Scientist: The site on this DUF4332 domain-containing protein is mostly helical, with greasy side chains lying among charged and polar ones. How does a nanobody cover the first kind while accommodating the second?

The target sequence is: MQNLDRSPQTKILSKNWQIGELPGLNSQEQAQLAQLGISTTLQLLQQCRTTTQKQALATRLRVRVENVNKWVALADLARIPSVGCQYCGVLLHTGIISVAQLAQTPLHRLHQQILRLQVATFQRRDLCPSRSEIQGWINQARSLVSHS

The starting nanobody is: QVQLVETGGGLVQPGGSLRLSCTASGFTFSDANFRWVRQAPGKGLEWLSGIEGGDGSTTYADSVKGRFTISRDNAKNTLYLQMNSLQPDDTAVYFCAAIVEVYSPRVGFYVPGLYWGQGTQVTVSS

Structure prediction before any mutation:
């Protein structure tokens, strides 16, 4: 195996996703968000910076504010490019609800929790991301926190 | 605070039976999806069985189907694993796990979570 200890020297930018890629968003919710000018995860985050803004969106969509809070948490995690919409739900299920929290999470604890989740939910240990991939998530989270 | 406590493990002869119990607290028991998972010495985690909170449907790994039965008693907040026809390769630590959403006032929604017990040792030996 080649030595991959090349520290990234570039700033990590928030990844943007089409809103329909966000887990837990049905087609009606996606369409309603699009009608309000929210077609991407970063647009959702931009319009939901405060509790008041989240409540206003929930009112306009006629959904519980808890739904909006959850979508915002997932969208925040998905900003991490190596996490994205693929792993933001996994992180939420392990109790990680923000990029800032992920940045402070010990690797061994997170890896153990994800392994347990994969076995309990999908019956597959082999689907667990490697320790180096999870360390990559943590490193990118730290980069995003330091540049925000 | 969510708690899961397994009991009922022990030493049993090949061909024998044990019933494991998992007593749960800190969440609405009937809403949770439950799993039994084991870890044999020197081996990784192995999923064995699940029971869903909604319709109560059950699933089993091929290695235990027909020998193990998952069940629950919502009134006692207790999950069970009935294990029959035990063989030496069933020797392991057995864990119960719960997949359940718990409300967090800090973040303002039900946070999905995975909770595990400390495990109970089952040893099958003559």
């Amino acid at each position: 195996m080649q030595n991959l200890d090349r520290s990234p020297q570039t700033k990590i930018l928030s990844k943007n996703w089409q809103i329909g890629e966000l887990p837990g968003l049905n087609s009606q919710e996606q369409a309603q968000l699009a009608q309000l000018g929210i077609s991407t995860t970063l647009q959702l985050l931009q319009q939901c910076r405060t509790t008041t803004q989240k409540q206003a969106l929930a009112t306009r969509l006629r959904v519980r504010v808890e739904n909006v809070n959850k979508w915002v948490a997932l969208a925040d995690l998905a900003r991490i490019p190596s996490v994205g919409c693929q792993y933001c739900g996994v992180l939420l299920h392990t109790g990680i609800i923000s990029v800032a929290q992920l940045a402070q999470t010990p690797l061994h604890r997170l890896h153990q929790q994800i392994l347990r989740l994969q076995v309990a939910t999908f019956q597959r240990r082999d689907l667990c991301p490697s320790r180096s991939e999870i360390q990559g998530w943590i490193n990118q989270a730290r980069s995003l926190v330091s540049h925000s | 605070q969510v708690q899961l406590v397994e009991t009922g493990g022990g030493l049993v002869q090949p061909g024998g039976s044990l019933r494991l119990s998992c007593t749960a607290s800190g969440f609405t028991f009937s809403d949770a999806n439950f799993r039994w998972v084991r870890q044999a010495p020197g081996k990784g985690l192995e999923w064995l069985s699940g029971i869903e909170g909604g319709d109560g449907s059950t699933t089993y790994a091929d290695s235990v189907k027909g020998r193990f039965t998952i069940s629950r008693d919502n009134a006692k907040n207790t999950l069970y694993l009935q294990m029959n026809s035990l063989q030496p390769d069933d020797t392991a630590v057995y864990f119960c796990a719960a997949i359940v959403e718990v409300y967090s006032p800090r973040v303002g929604f039900y946070v999905p979570g995975l909770y595990w017990g400390q495990g109970t040792q089952v040893t099958v030996s003559s």

Colleague: We can follow that one swap at a time, comparing each design with the best so far, which we call the reference. All structures, and all verdicts on whether binding rises, falls or holds steady, are computed rather than measured. Numbering runs sequentially along each chain, with no antibody scheme.

In the starting model, the binder's framework residues Val37, Leu45, Trp47 and Trp116 meet the target between Leu115 and Arg125. The binder's CDR3 loop reaches from that region across the target's His93 to the helix carrying Glu66 and Lys70.

Scientist: What does F109K do in the binder's CDR3?

Colleague: It is computed to be strongly unfavorable. Phe109 rests against the target's Glu66, Asn69, Lys70, Ala73 and Leu92, and with lysine there the binder cannot be placed reliably. The ring probably suits the nonpolar surface of Ala73, Leu92 and the carbon stems of their polar neighbors. Lysine gives up that broad face and brings a positive charge near Lys70. The start remains the reference.

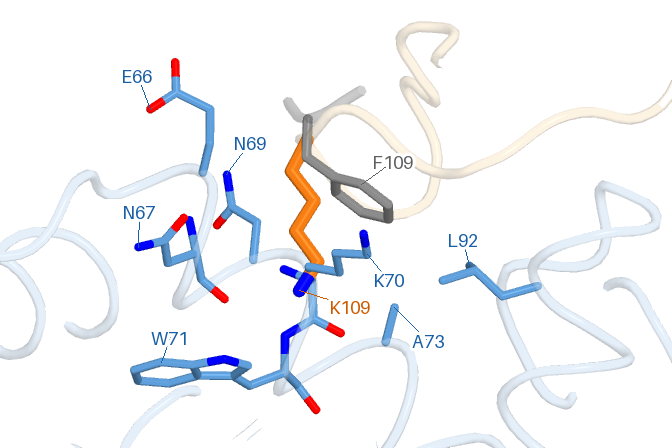
F109K is overlaid on the earlier pose, with the old side chain gray, the new one orange and target residues, including Glu66, Lys70 and Leu92, blue. In every panel, a dashed line is a polar contact in that particular model; a bond that most other predictions lack is treated as absent in the text.

Scientist: And R35S, in CDR1?

Colleague: The predicted effect is neutral, so the reference stands. Arg35 lies against the target's Ala120 and hydrogen-bonds to its backbone. Serine loses the packing but still makes a hydrogen bond there, while the binder's Ile99 gains contact with target Thr121. A small polar group seems to be enough.

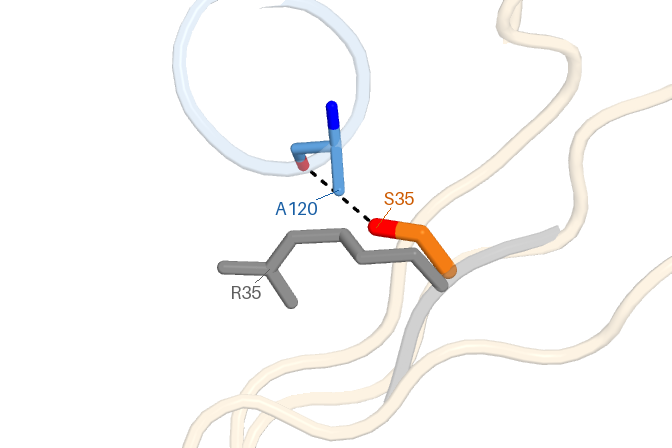
R35S is shown beside the target's Ala120.

Scientist: How does Y103R fare in CDR3?

Colleague: That design is expected to be a weaker binder and is dropped. Tyr103 only grazes the target's Glu66. One might imagine arginine forming a salt bridge there, but the variant has no dependable binding arrangement. So faint an original contact does not explain the loss.

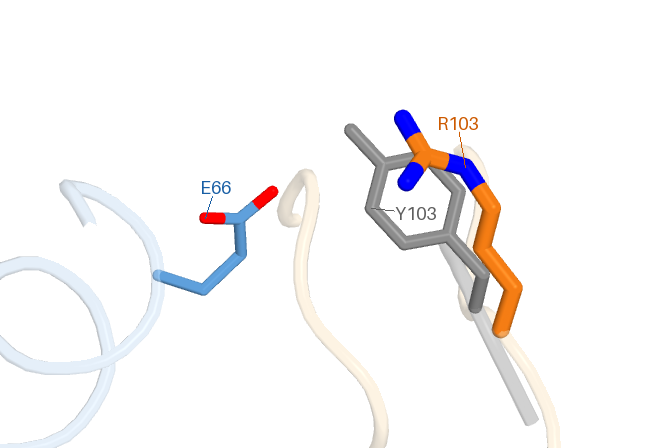
Y103R appears with the target's Glu66.

Scientist: What about F109P?

Colleague: The predicted effect is negative, and Phe109 stays. The ring's contacts with the target's Glu66 helix and Leu92 give way to an uncertain placement. Proline is largely nonpolar, but its small ring folds back onto the backbone and probably cannot reach the surface that phenylalanine covers.

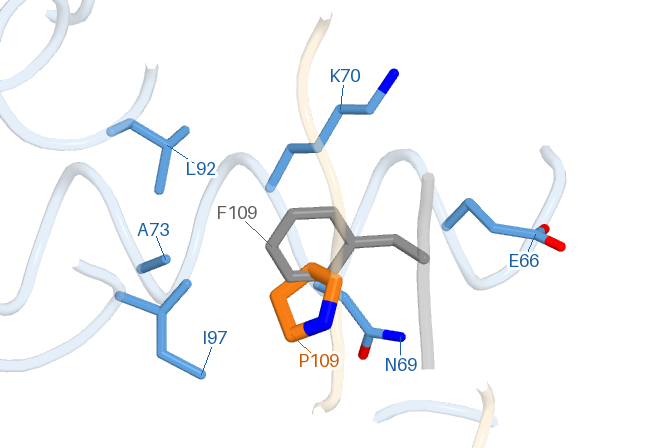
F109P is shown among target residues including Asn69, Ala73 and Leu92.

Scientist: And arginine at that position, F109R?

Colleague: A much weaker binder is expected, so the reference is unchanged. Phe109's seat between the target's Lys70, Ala73 and Leu92 is given up, and no trustworthy pose emerges. Arginine has a flat end group, but it is charged and presumably costly to withdraw from water here.

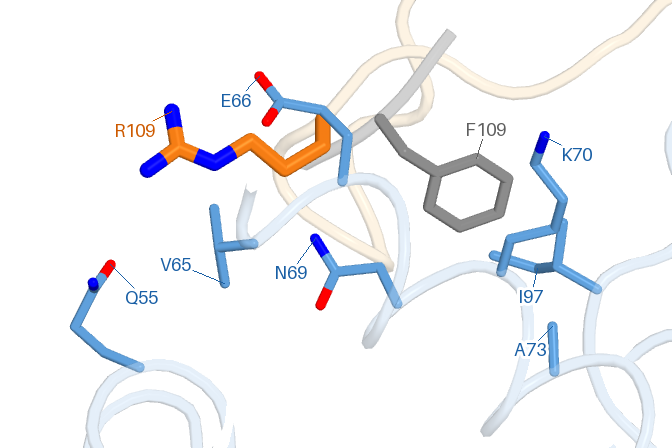
F109R is drawn with target residues including Glu66, Lys70 and Ala73.

Scientist: Further along CDR3, what comes of L114I?

Colleague: Predicted binding is about the same, and leucine is retained. Leu114 touches the target's Arg116, Leu117 and Ala120, while isoleucine keeps Leu117 and Ala120. This patch appears to accept either branching pattern in a hydrophobic side chain.

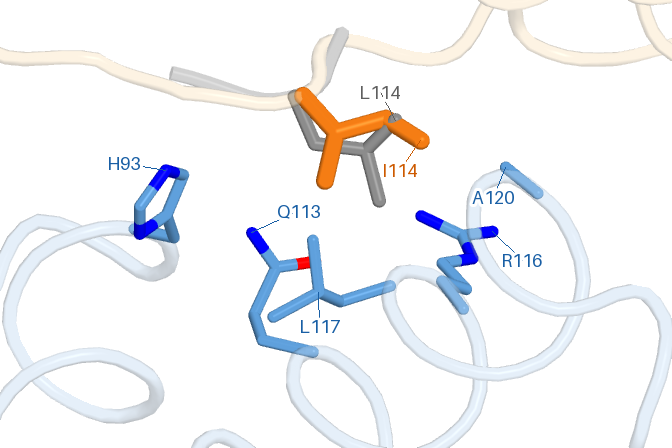
L114I is shown with target residues including Arg116, Leu117 and Ala120.

Scientist: What happens next door, with G113L?

Colleague: The swap is computed to be favorable, and this design becomes the reference. Gly113 has no lasting contact with the target, whereas leucine brushes its Leu92, His93, Thr94 and Gly95. Elsewhere in the loop, the backbone of Val107 gains a hydrogen bond to target Asn69, and Val111 settles against target Leu92. Since leucine's own contacts are light, part of the benefit may come from steadying the loop by replacing a flexible glycine.

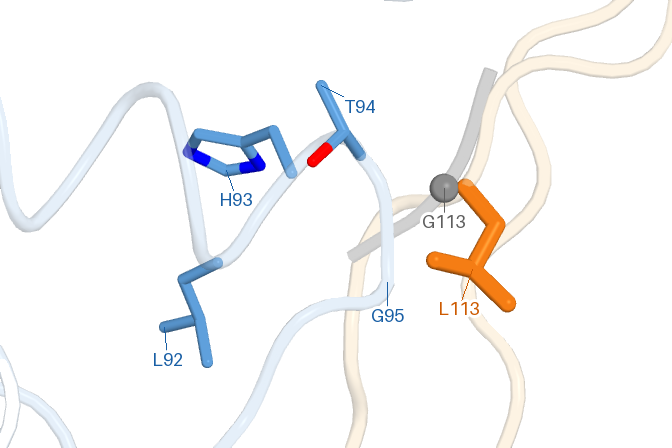
G113L is shown beside the target's Leu92, His93, Thr94 and Gly95.

Scientist: With Leu113 in place, what does F109R do?

Colleague: Its predicted effect is strongly negative, so it is not adopted. Phe109 holds the same patch around the target's Ala73 and Leu92, and the arginine variant again lacks a well-defined pose. The added loop contacts apparently cannot make up for the ring.

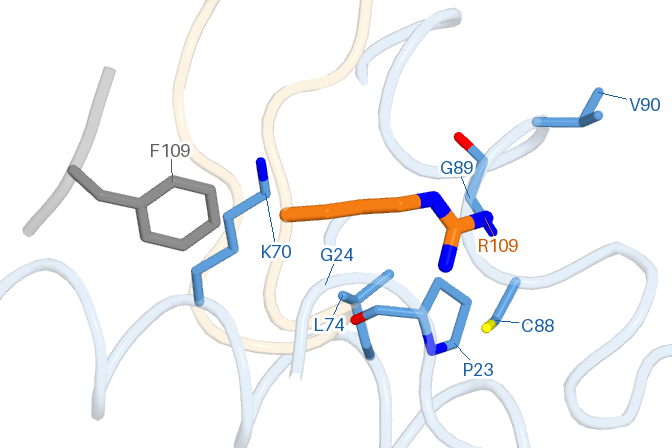
F109R is overlaid on the earlier pose, near target residues including Lys70, Leu74 and Gly89.

Scientist: How about R106Y, also in CDR3?

Colleague: It is computed to make little difference, and Arg106 stays. In this reference, arginine leans on the target's Ile97, and tyrosine does likewise. Either an arginine stem or an aromatic ring can offer nonpolar surface to isoleucine, which may be why they are interchangeable.

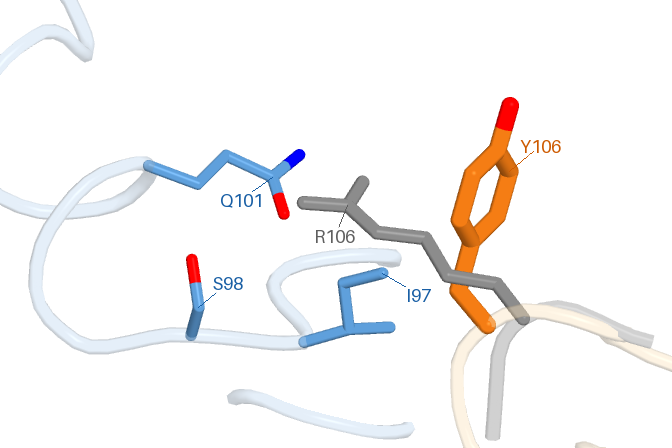
R106Y appears with the target's Ile97, Ser98 and Gln101.

Scientist: And S57T, over in CDR2?

Colleague: The design is expected to bind about as well as the reference, which is kept. Neither serine nor threonine makes a persistent contact with the target, so the extra methyl group seems to have nothing to engage.

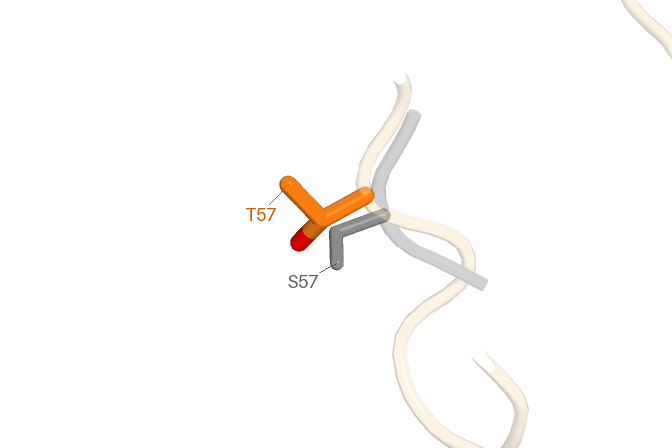
S57T is shown with no target residue near enough to draw.

Scientist: Back in CDR3, what is the effect of P112A?

Colleague: This is expected to be a much stronger binder, and it takes over as the reference, carrying Leu113 along. Pro112 presses against the target's His93. Alanine instead makes a backbone hydrogen bond to that histidine, and the binder's Val111 now packs against it too. Removing proline's constraint may let the loop fit better around His93, though these contacts alone do not show that the hydrogen bond causes the gain.

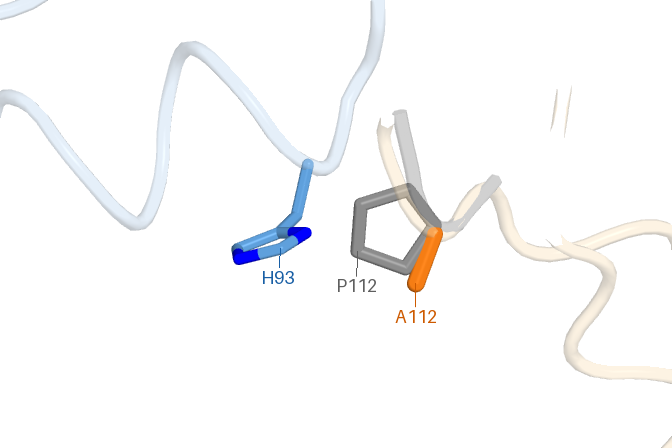
P112A is shown next to the target's His93.

Scientist: What about Y110P in the same loop?

Colleague: The predicted effect is positive, so Pro110 joins Ala112 and Leu113 in the reference. Tyr110 only skims the target's Lys70, whereas proline sits against Glu66. The binder also loses Arg106's contact with target Ile97 and Val107's backbone hydrogen bond to target Asn69. The new packing, perhaps with a stiffer backbone beside Phe109, seems to outweigh those losses.

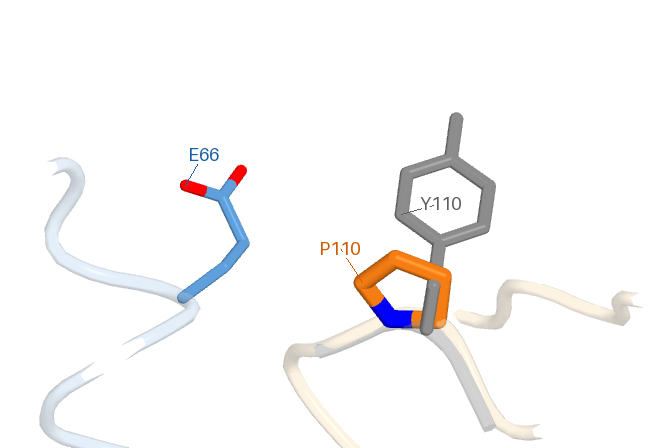
Y110P is drawn with the target's Glu66.

Scientist: How does G108R turn out, on the other side of Phe109?

Colleague: Computed binding is essentially unchanged, and glycine remains. Both residues hydrogen-bond to the target's Asn69 through the backbone, an interaction that need not depend on the side chain. The binder's Arg106 regains contact with target Ile97, without an evident benefit.

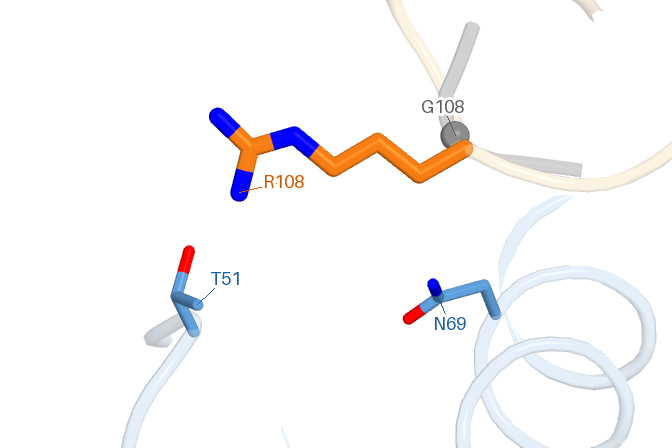
G108R appears alongside the target's Thr51 and Asn69.

Scientist: And F109R in the loop as it now stands?

Colleague: It is computed to be highly unfavorable and is discarded. Phenylalanine still spans the target's Glu66 helix and Leu92, while arginine leaves the binder's position unresolved. Getting this result in different versions of the loop suggests that the mismatch lies with the target patch itself.

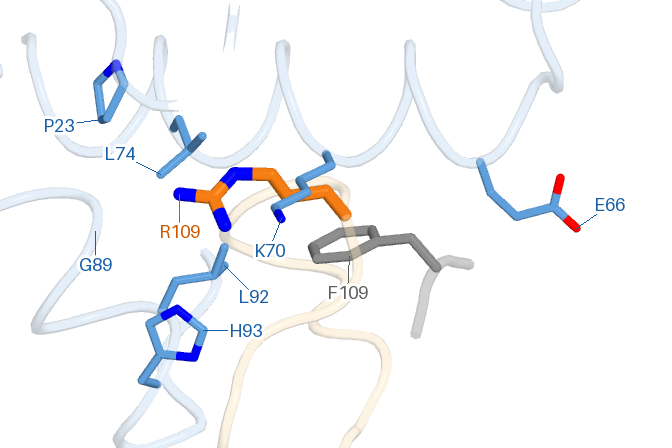
F109R is overlaid on the earlier pose, with target residues including Glu66, Lys70 and Leu92.

Scientist: What does methionine do there, in F109M?

Colleague: The predicted effect is large and negative, so Phe109 is kept. Methionine still touches the target's Glu66 and Lys70 but loses Asn69, Ala73 and Leu92. The binder's Val107 recovers its backbone hydrogen bond to Asn69, which does not compensate. Charge therefore cannot explain every loss at this position. The common thread is probably the absence of a broad, rigid, nonpolar ring.

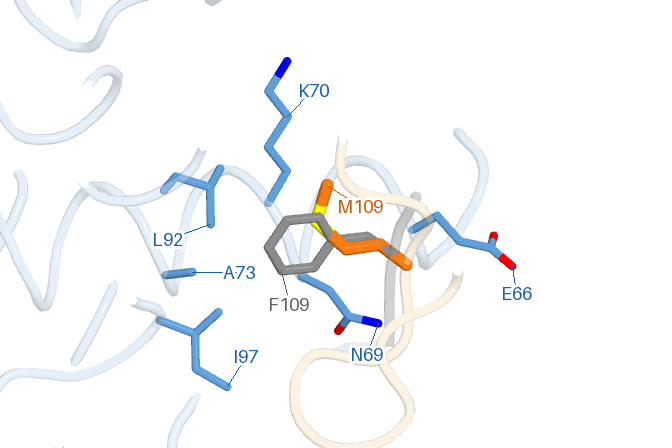
F109M is shown among target residues including Glu66, Lys70, Ala73 and Leu92.

Scientist: What if glycine returns, with L113G?

Colleague: That design is expected to be a far weaker binder, and leucine stays. In the reference, Leu113 nestles against the target's His93, which glycine hardly reaches. Leucine thus seems to contribute direct packing in this loop, along with any restraint on its motion.

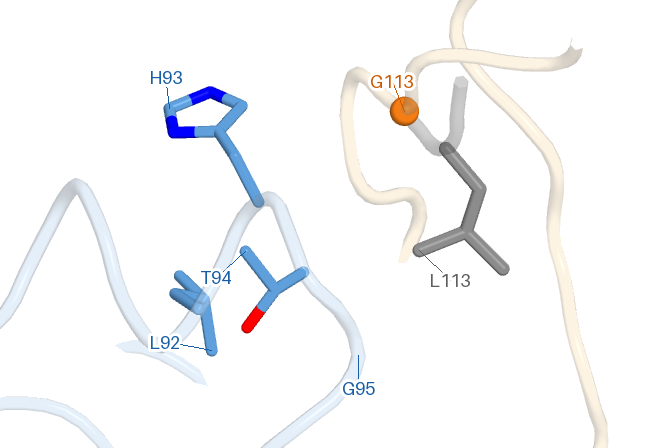
L113G is drawn with the target's Leu92, His93, Thr94 and Gly95.

Scientist: And restoring proline, with A112P?

Colleague: It is computed to be unfavorable, leaving Ala112 in the reference. Proline keeps the backbone hydrogen bond to the target's His93 and even adds packing against it, so the contacts do not account for the result. That bond is evidently available to either residue. Alanine's advantage may lie in the backbone shapes it allows.

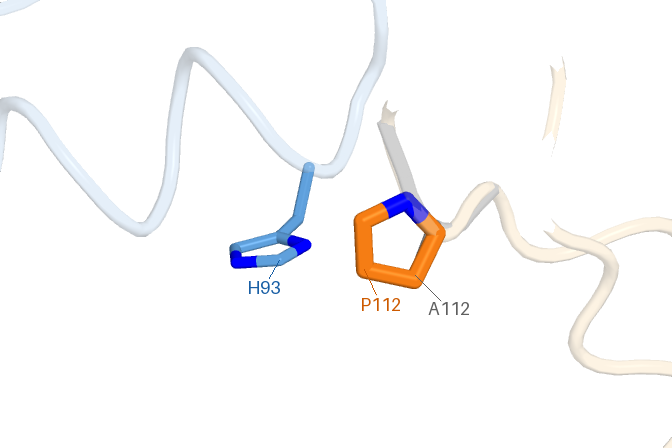
A112P is shown beside the target's His93.

Scientist: Which design comes out best overall?

Colleague: The one combining Y110P, P112A and G113L. It is expected to be a much stronger binder than the start, and its interface is modelled with confidence.

Its sequence is: QVQLVETGGGLVQPGGSLRLSCTASGFTFSDANFRWVRQAPGKGLEWLSGIEGGDGSTTYADSVKGRFTISRDNAKNTLYLQMNSLQPDDTAVYFCAAIVEVYSPRVGFPVALLYWGQGTQVTVSS

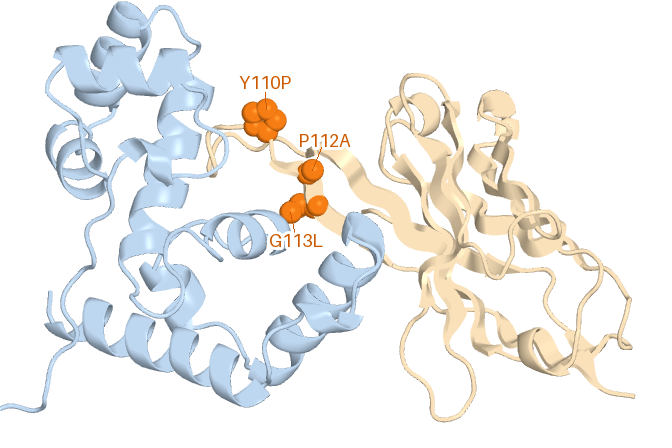
The whole final complex has the target in pale blue and the binder in pale orange, with side chains that differ from the start as orange spheres.

Scientist: So what does this target want from a binder?

Colleague: The predictions favor a CDR3 anchored by Phe109, its ring covering the target's Glu66, Asn69, Lys70, Ala73 and Leu92, with Pro110 beside it against Glu66. Around the target's His93, they favor a small, non-proline residue like Ala112, flanked by the hydrophobic Val111 and Leu113.

Toward the target's Ala120, binder position 114 accepts leucine or isoleucine, and position 35 accepts arginine or serine as a hydrogen-bond donor. The binder's Val37, Leu45, Trp47 and Trp116 supply nonpolar packing in both the starting and final models, although no swap tests them. The swaps at binder positions 57, 106 and 108 make little predicted difference.

The predictions argue against lysine, arginine, proline or methionine at binder position 109, arginine at 103, proline at 112 and glycine at 113. Proline helps at 110 and hurts at nearby positions, so its value has to be judged residue by residue. Above all, they favor keeping the aromatic anchor and fitting the adjoining loop closely around the target's His93.